User: The target is glyoxalase from Streptomyces lydicus: MTVLKTYARLWTEDLDRALPLLQQLTGAQLDLRLAFQDVELAALGNFLVIAGPAEERAKYAHASATVVVEDLDDLQTTLKAADATVTTPATAGPTGRFLYARHVDGAEIEYVEWAPELRRRLLGR
The starting binder is a nanobody: EVQLVESGGGLVQTGDSLRLSCAASGSTFDFYYSAWFRQAPGKQRELVARVRTNGKADYADFAKVRFTISRDTAKQTVYLQMSSLRPEDTAVYYCAVHLLIDDYWGQGTQVTVSS

A model of the two together, with the target as the first chain:
């Protein structure tokens, strides 16, 4: 199957305020932390925390999840066959490549293909 | 690969000022944070100051008044301005940055403060 990991998105003003509860609830170690455009991102357990000023993090509120897949091109083919709309084309980012797609039911999701080395370190495969 | 080169260390007198520089290369993306640590002989490495890409800076208590961390994003360089130096500030100072899942460290620069 092509889905490797799913993150529920959370939005906050400050990562330092949000992360302690999530660490307690999940018992997980932080997968990654990064700065991207005008927000900071942290992945922990099955949560992706998007932090920044309200106006900046609102730009990410249209998508409910971030889904890591094995092959973004394969995913795009499947999405097109299911009449989903690619709303942001495949774009290079710090973890690999990402795109956004809106499904026919209206759900919008970020799909990510991690660089092979990052995938191996985080997932062991 | 991220590489860090510290500079600006040396031998100074009590009361002097010194600016440490750390030049980063090997990344096209901003670091989540950039930081200075120090390690005196026989002691554990300790945070001196840290600055996040959002501008938030954190300082150790001993550094809060006398030291200032800053970034030049265009040069990918982080600085530590140290003033009113004391003999107890003698240590190897290390630059560190965080990118994604990793911390990267420089080789360190020696600061020696004589009486």
């Amino acid at each position: 199957m092509t889905v490797l990991k799913t993150y529920a998105r959370l939005w906050t003003e400050d990562l330092d305020r949000a992360l302690p509860l999530l660490q307690q609830l999940t018992g997980a170690q932080l997968d990654l932390r990064l700065a991207f455009q005008d927000v900071e991102l942290a992945a922990l357990g099955n949560f992706l925390v998007i932090a920044g000023p309200a106006e900046e993090r609102a730009k990410y509120a249209h998508a409910s999840a971030t889904v890591v897949v094995e092959d973004l091109d394969d995913l795009q083919t499947t999405l097109k066959a299911a009449d989903a709309t690619v709303t942001t084309p495949a774009t290079a980012g710090p973890t690999g490549r990402f795109l956004y797609a809106r499904h026919v039911d209206g759900a919008e999701i970020e799909y990510v293909e991690w660089a092979p080395e990052l995938r191996r370190r985080l997932l062991g495969r | 690969e991220v590489q860090l080169v510290e500079s600006g260390g040396g031998l100074v007198q009590t009361g002097d000022s010194l600016r440490l520089s750390c030049a980063a290369s090997g990344s096209t993306f901003d670091f989540y944070y950039s930081a200075w640590f120090r390690q005196a002989p026989g002691k554990q490495r300790e945070l001196v100051a840290r600055v996040r890409t959002n501008g938030k800076a954190d300082y150790a208590d001993f550094a809060k008044v006398r030291f200032t961390i800053s970034r030049d994003t265009a040069k990918q360089t982080v600085y530590l301005q140290m003033s009113s130096l004391r003999p107890e500030d003698t240590a190897v100072y290390y630059c560190a940055v965080h990118l994604l899942i990793d911390d990267y460290w420089g080789q360190g620069t020696q600061v020696t403060v004589s009486s």
Where do they meet?

Expert: The site centers on the target's L32–F36 strand. Around it lie acidic D14, D16 and E40, the A92–T95 loop, and a helix bearing L118, R121 and L122. Numbering is sequential along each chain, without an antibody scheme. All structures and binding outcomes here are computed, and none has been measured. Each mutant is compared with the reference, the best design so far.

User: Does R52A+I101T improve binding over the starting design?

Expert: No, predicted binding declines sharply. In the reference, the binder's R52 in CDR2 forms salt bridges with target D14, D16 and E40, while I101 in CDR3 rests against target L32, L118 and R121. The mutant has no reliable pose. It gives up both a charge and a hydrophobic side chain, and either could be responsible.

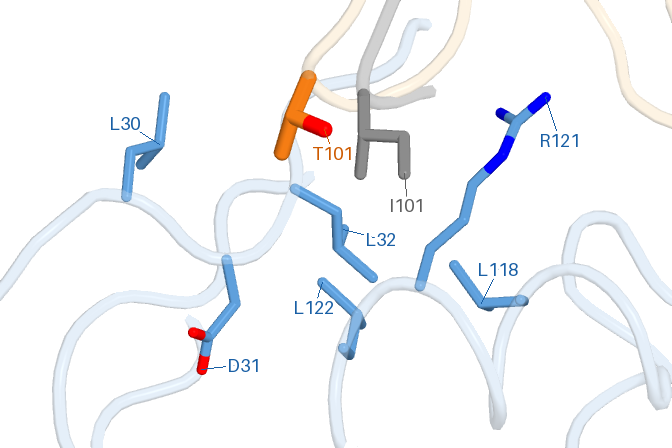
I101T near target L32, L118 and R121, with the old side chain gray, the new one orange and target residues blue. These views use one predicted model apiece and draw its polar contacts as dashes; a bond that most other predictions lack is treated as absent in the text.

User: How does predicted affinity respond to F29L+H98F?

Expert: It falls steeply. The binder's F29 in CDR1 lies against target G93 and P94, and H98 in CDR3 grazes target R33. The mutant cannot be placed with confidence. Rings stack well on proline, so losing F29 may hurt, but the two changes cannot be separated.

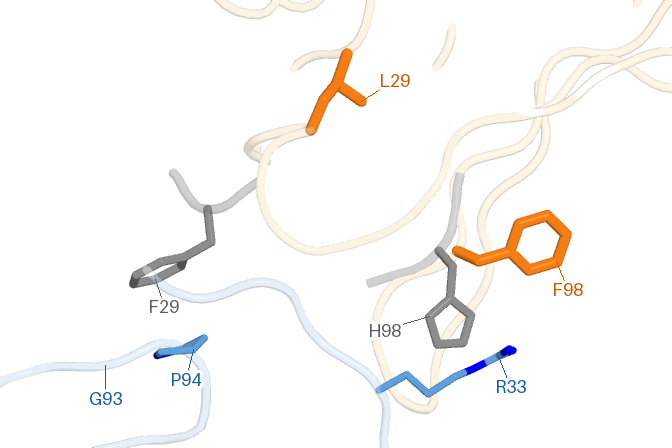
F29L+H98F laid onto the reference pose, by target R33, G93 and P94.

User: Should R52K bind worse than the reference?

Expert: Yes, it is predicted to bind far worse. No dependable pose remains, although lysine keeps the positive charge. Arginine's broad guanidinium group can engage several carboxylates at once, which probably suits the target's D14, D16 and E40 better than a single amino group.

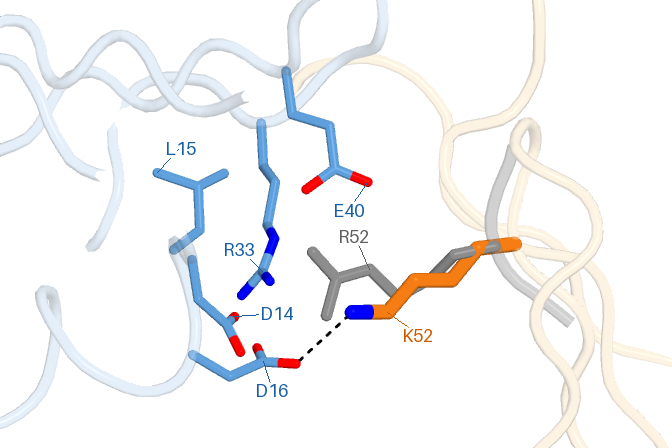
R52K beside target D14, D16 and E40.

User: Is binding worse or better with F31Y?

Expert: Much better, by prediction, and this mutant becomes the reference. Either ring at this CDR1 position only brushes target A35. Elsewhere, the binder's N54 gains a hydrogen bond to target E40. The benefit may be indirect, as the tyrosine's own contacts do not explain it.

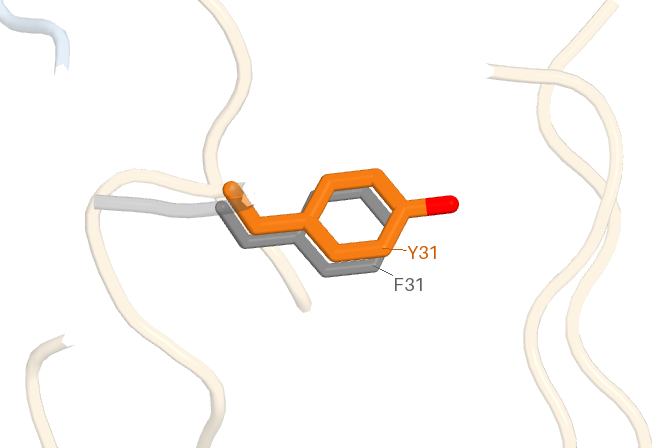
F31Y, with no target residue close enough to be drawn.

User: Is binding lower or higher after Y32F?

Expert: Predicted binding is higher, so Y32F joins F31Y in the reference. Both rings sit against target L15, R33, L34 and E40. The contacts show no difference, but a partly hydrophobic patch may prefer a ring with no hydroxyl to bury.

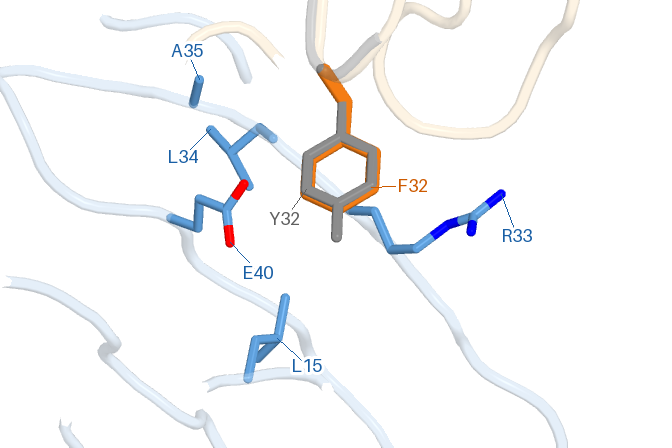
Y32F against target L15, R33, L34 and E40.

User: What consequence does F29V+R52K have?

Expert: Modelled binding becomes much weaker, with no credible pose. In this reference, the binder's F29 covers target F36, G93 and P94, and R52 pairs with target D16 and E40. R52K was already damaging alone, so this says little about valine.

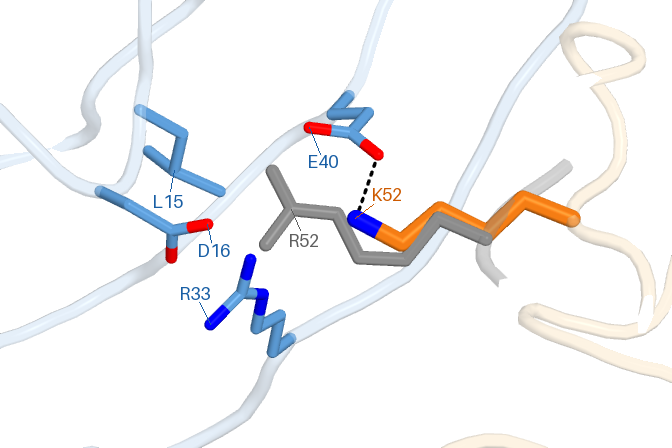
R52K near target D16 and E40.

User: Does F29Y improve on the reference?

Expert: No, predicted binding is on a par, and F29 stays. Tyrosine keeps the packing on target F36, G93 and P94 and adds a hydrogen bond to the G93 backbone. That bond may merely repay the cost of taking the hydroxyl out of water.

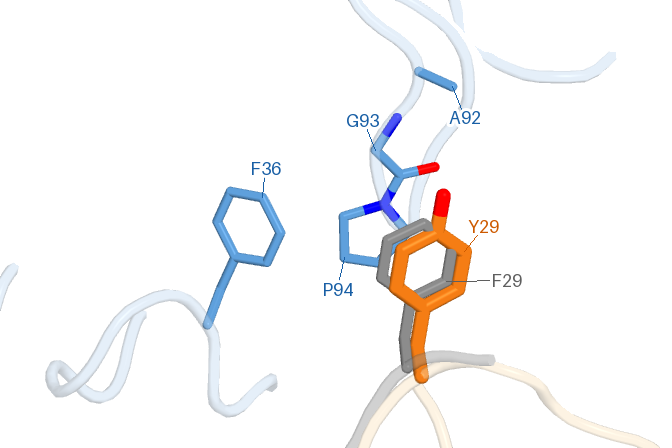
F29Y beside target F36, G93 and P94.

User: What happens to affinity with R52H+L100D?

Expert: Predicted affinity falls a long way, and the pose becomes uncertain. Histidine is shorter than the binder's R52 and mostly neutral, a poor match for target D16 and E40. L100 in CDR3 makes a backbone-to-backbone hydrogen bond with target R33 and packs against L34 and P94, so aspartate would put a charge among nonpolar neighbors. Either change could explain the drop.

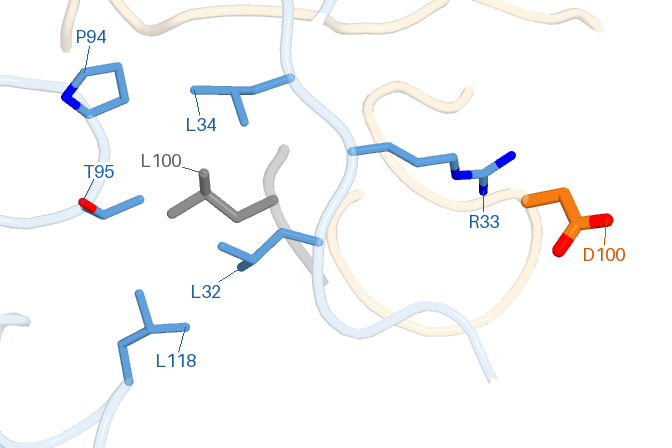
L100D laid onto the reference pose, near target R33, L34 and P94.

User: Would you expect F32M to bind worse?

Expert: Yes, far worse in the predictions, which find no convincing pose. Methionine is hydrophobic but flexible, and it probably cannot replace the flat ring that spans target L15, R33, L34 and E40.

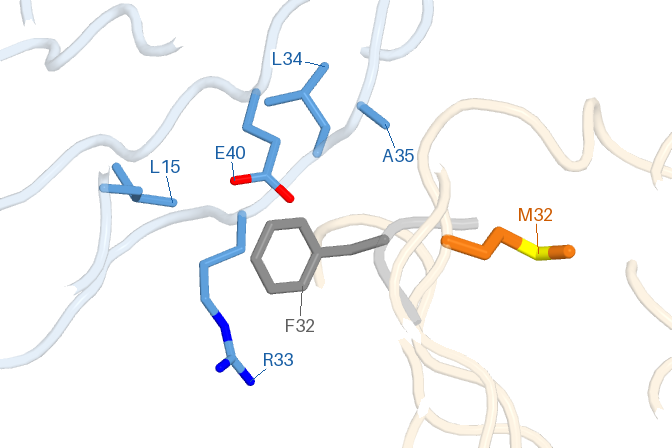
F32M laid onto the reference pose, by target L15, R33, L34 and E40.

User: Is F32A better or worse for binding?

Expert: Much worse, as modelled. Alanine still touches target R33 and L34 but no longer reaches L15 or E40. The binder also loses its contacts from F29 to target F36, N54 to E40, and K56 to D16. Its R50 and R52 gain salt bridges to target D16 and D14 respectively, but R52 comes close to the target's like-charged R33. The ring seems to hold the surrounding interface in place.

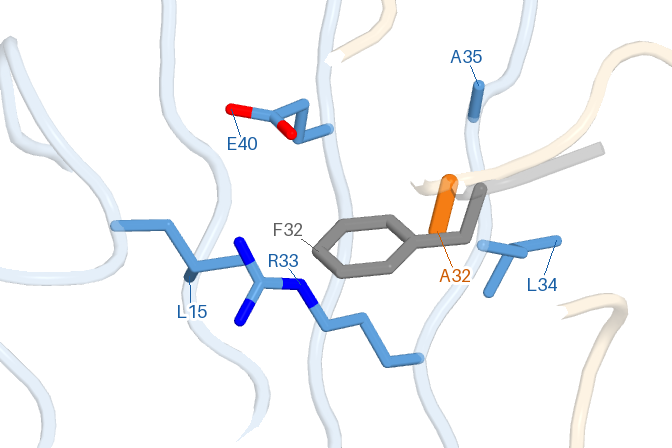
F32A beside target L15, R33, L34 and E40.

User: Does G55R+L99Y leave binding lower or higher?

Expert: Higher, according to the prediction, and both changes enter the reference. Neither original residue has a steady contact. Now R55 in CDR2 forms salt bridges with target D14 and D16, while Y99 in CDR3 lightly touches target P94.

The rest of CDR2 adjusts. Its K56 lets go of target D16, and T53 moves from target A35 to D38. N54 trades its hydrogen bond with target E40 for one to the D38 backbone and leans on P53. A second arginine suits this acidic patch, but neither change can take sole credit.

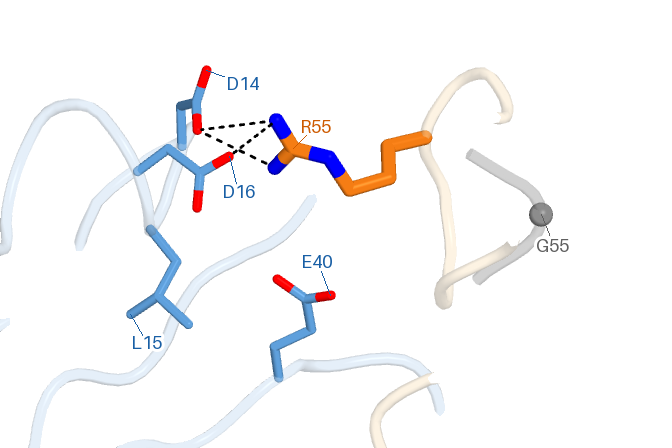
G55R near target D14 and D16, with the old binder laid onto the new pose.

User: What does I101F do to binding?

Expert: Predicted binding becomes weaker, so I101 stays. Phenylalanine meets the same target residues, D31, L32, L118, R121 and L122, but the binder's neighboring L100 loses contact with target P94. The larger ring may nudge CDR3 out of its best fit.

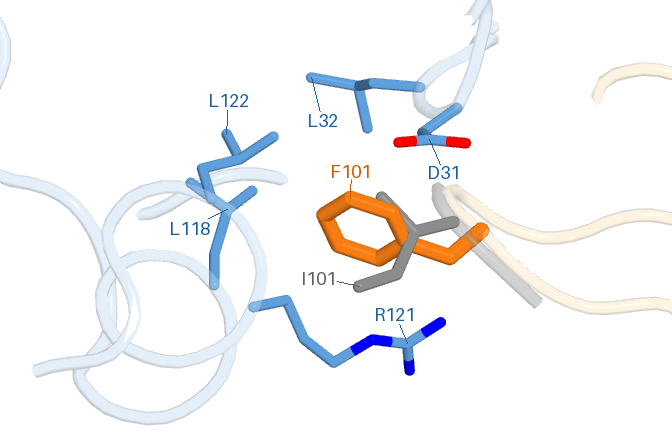
I101F among target D31, L32, L118, R121 and L122.

User: Has binding improved with F29V+H98W?

Expert: No, it is predicted to decline severely, leaving no trustworthy pose. Valine offers much less surface to target F36, G93 and P94. The binder's H98 now both hydrogen-bonds to and packs against target R33, an arrangement that bulky tryptophan may disrupt. The share of each change is unknown.

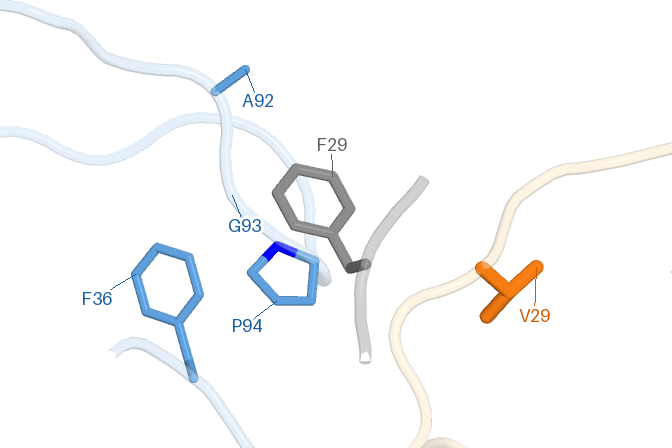
F29V laid onto the reference pose, by target F36, G93 and P94.

User: How does F29Y affect affinity in the current reference?

Expert: Predicted affinity holds steady, and F29 is retained. Tyrosine again covers target F36, G93 and P94, this time without the hydrogen bond. Both results suggest that the ring does the work.

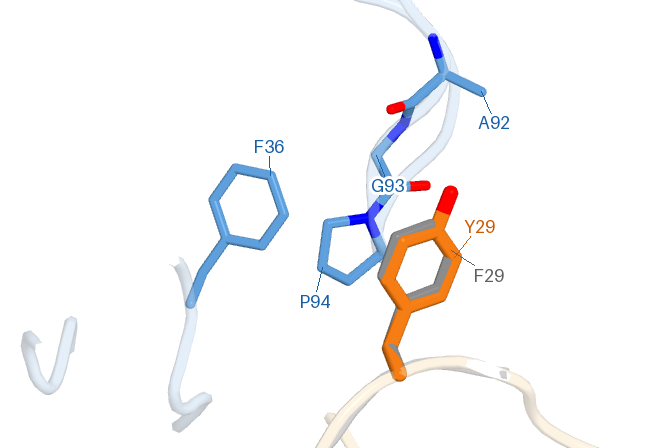
F29Y against target F36, G93 and P94.

User: Should R52A+Y99S bind worse than the reference?

Expert: Yes, it is expected to bind far worse, and its placement is unresolved. Alanine cannot form the salt bridges to target D16 and E40, and serine removes the ring near target P94. Even with the binder's R55 present, losing R52 is a plausible cause, though Y99S may contribute.

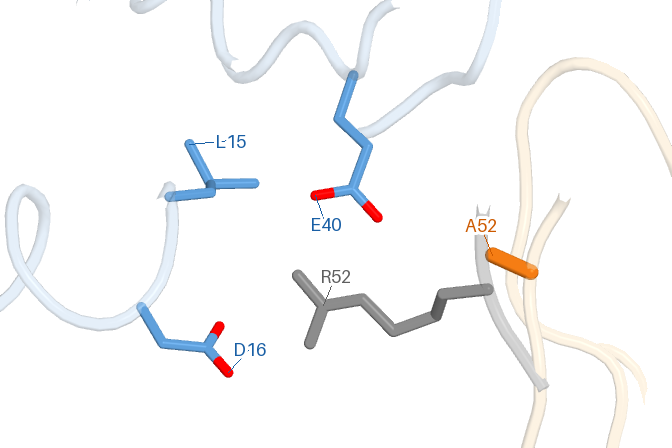
R52A laid onto the reference pose, near target D16 and E40.

User: Is binding worse or better with Y99I?

Expert: Predicted binding is much worse. Isoleucine grazes target R33 instead of P94. The binder's L100 loses target P94 and picks up L118, while I101 loses target D31 and L118. Position 99 hardly touches the target, so it probably acts by shaping CDR3, which a beta-branched residue may distort.

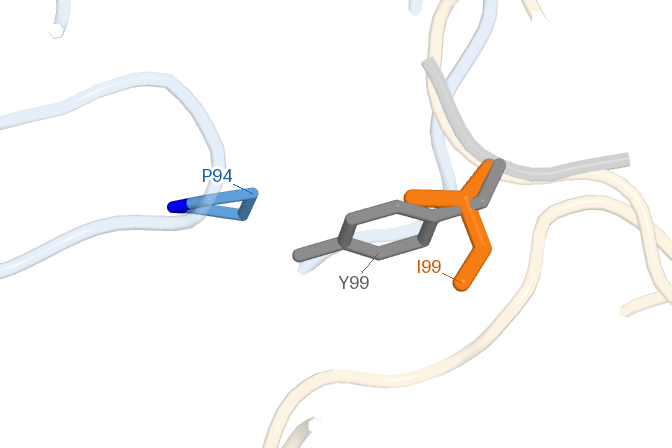
Y99I near target P94.

User: Which design is best overall?

Expert: The one carrying F31Y+Y32F+G55R+L99Y, which has a confidently modelled interface and is predicted to bind far better than the start: EVQLVESGGGLVQTGDSLRLSCAASGSTFDYFYSAWFRQAPGKQRELVARVRTNRKADYADFAKVRFTISRDTAKQTVYLQMSSLRPEDTAVYYCAVHYLIDDYWGQGTQVTVSS

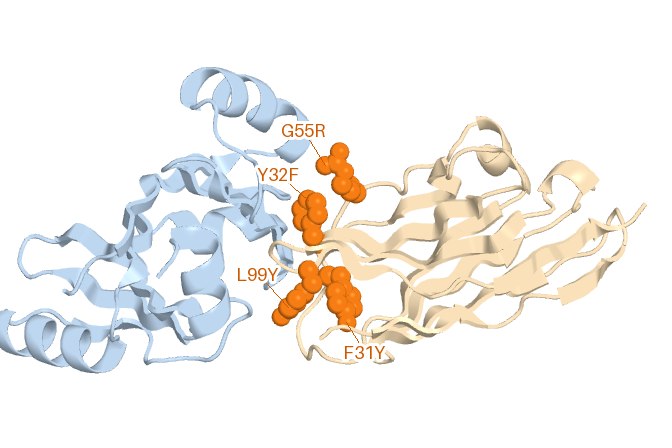
The final complex, with the target pale blue, the binder pale orange and side chains that differ from the start as orange spheres.

User: What does this target want from a binder?

Expert: The predictions favor arginine facing the target's D14, D16 and E40, both at binder position 52 and at 55, where it arrived together with Y99. In CDR1 they favor phenylalanine at 32 over target L15 and L34, and either phenylalanine or tyrosine at 29 against target F36, G93 and P94. Tyrosine is preferred at 31 and 99, despite little direct contact.

In CDR3, the best design keeps H98 on target R33, L100 bonded to that strand's backbone between nonpolar neighbors, I101 against the target helix, and D102 paired with target R121. Of these, only position 101 was changed alone, so the case for the others rests mainly on their contacts.

The predictions argue against lysine at 52, methionine or alanine at 32, isoleucine at 99 and phenylalanine at 101. Every mutant that replaces R52 or H98, or removes the ring at 29, also fares badly, although those at 29 and 98 always carry a second change. Matching charge or hydrophobicity appears insufficient here unless the side chain's shape fits too.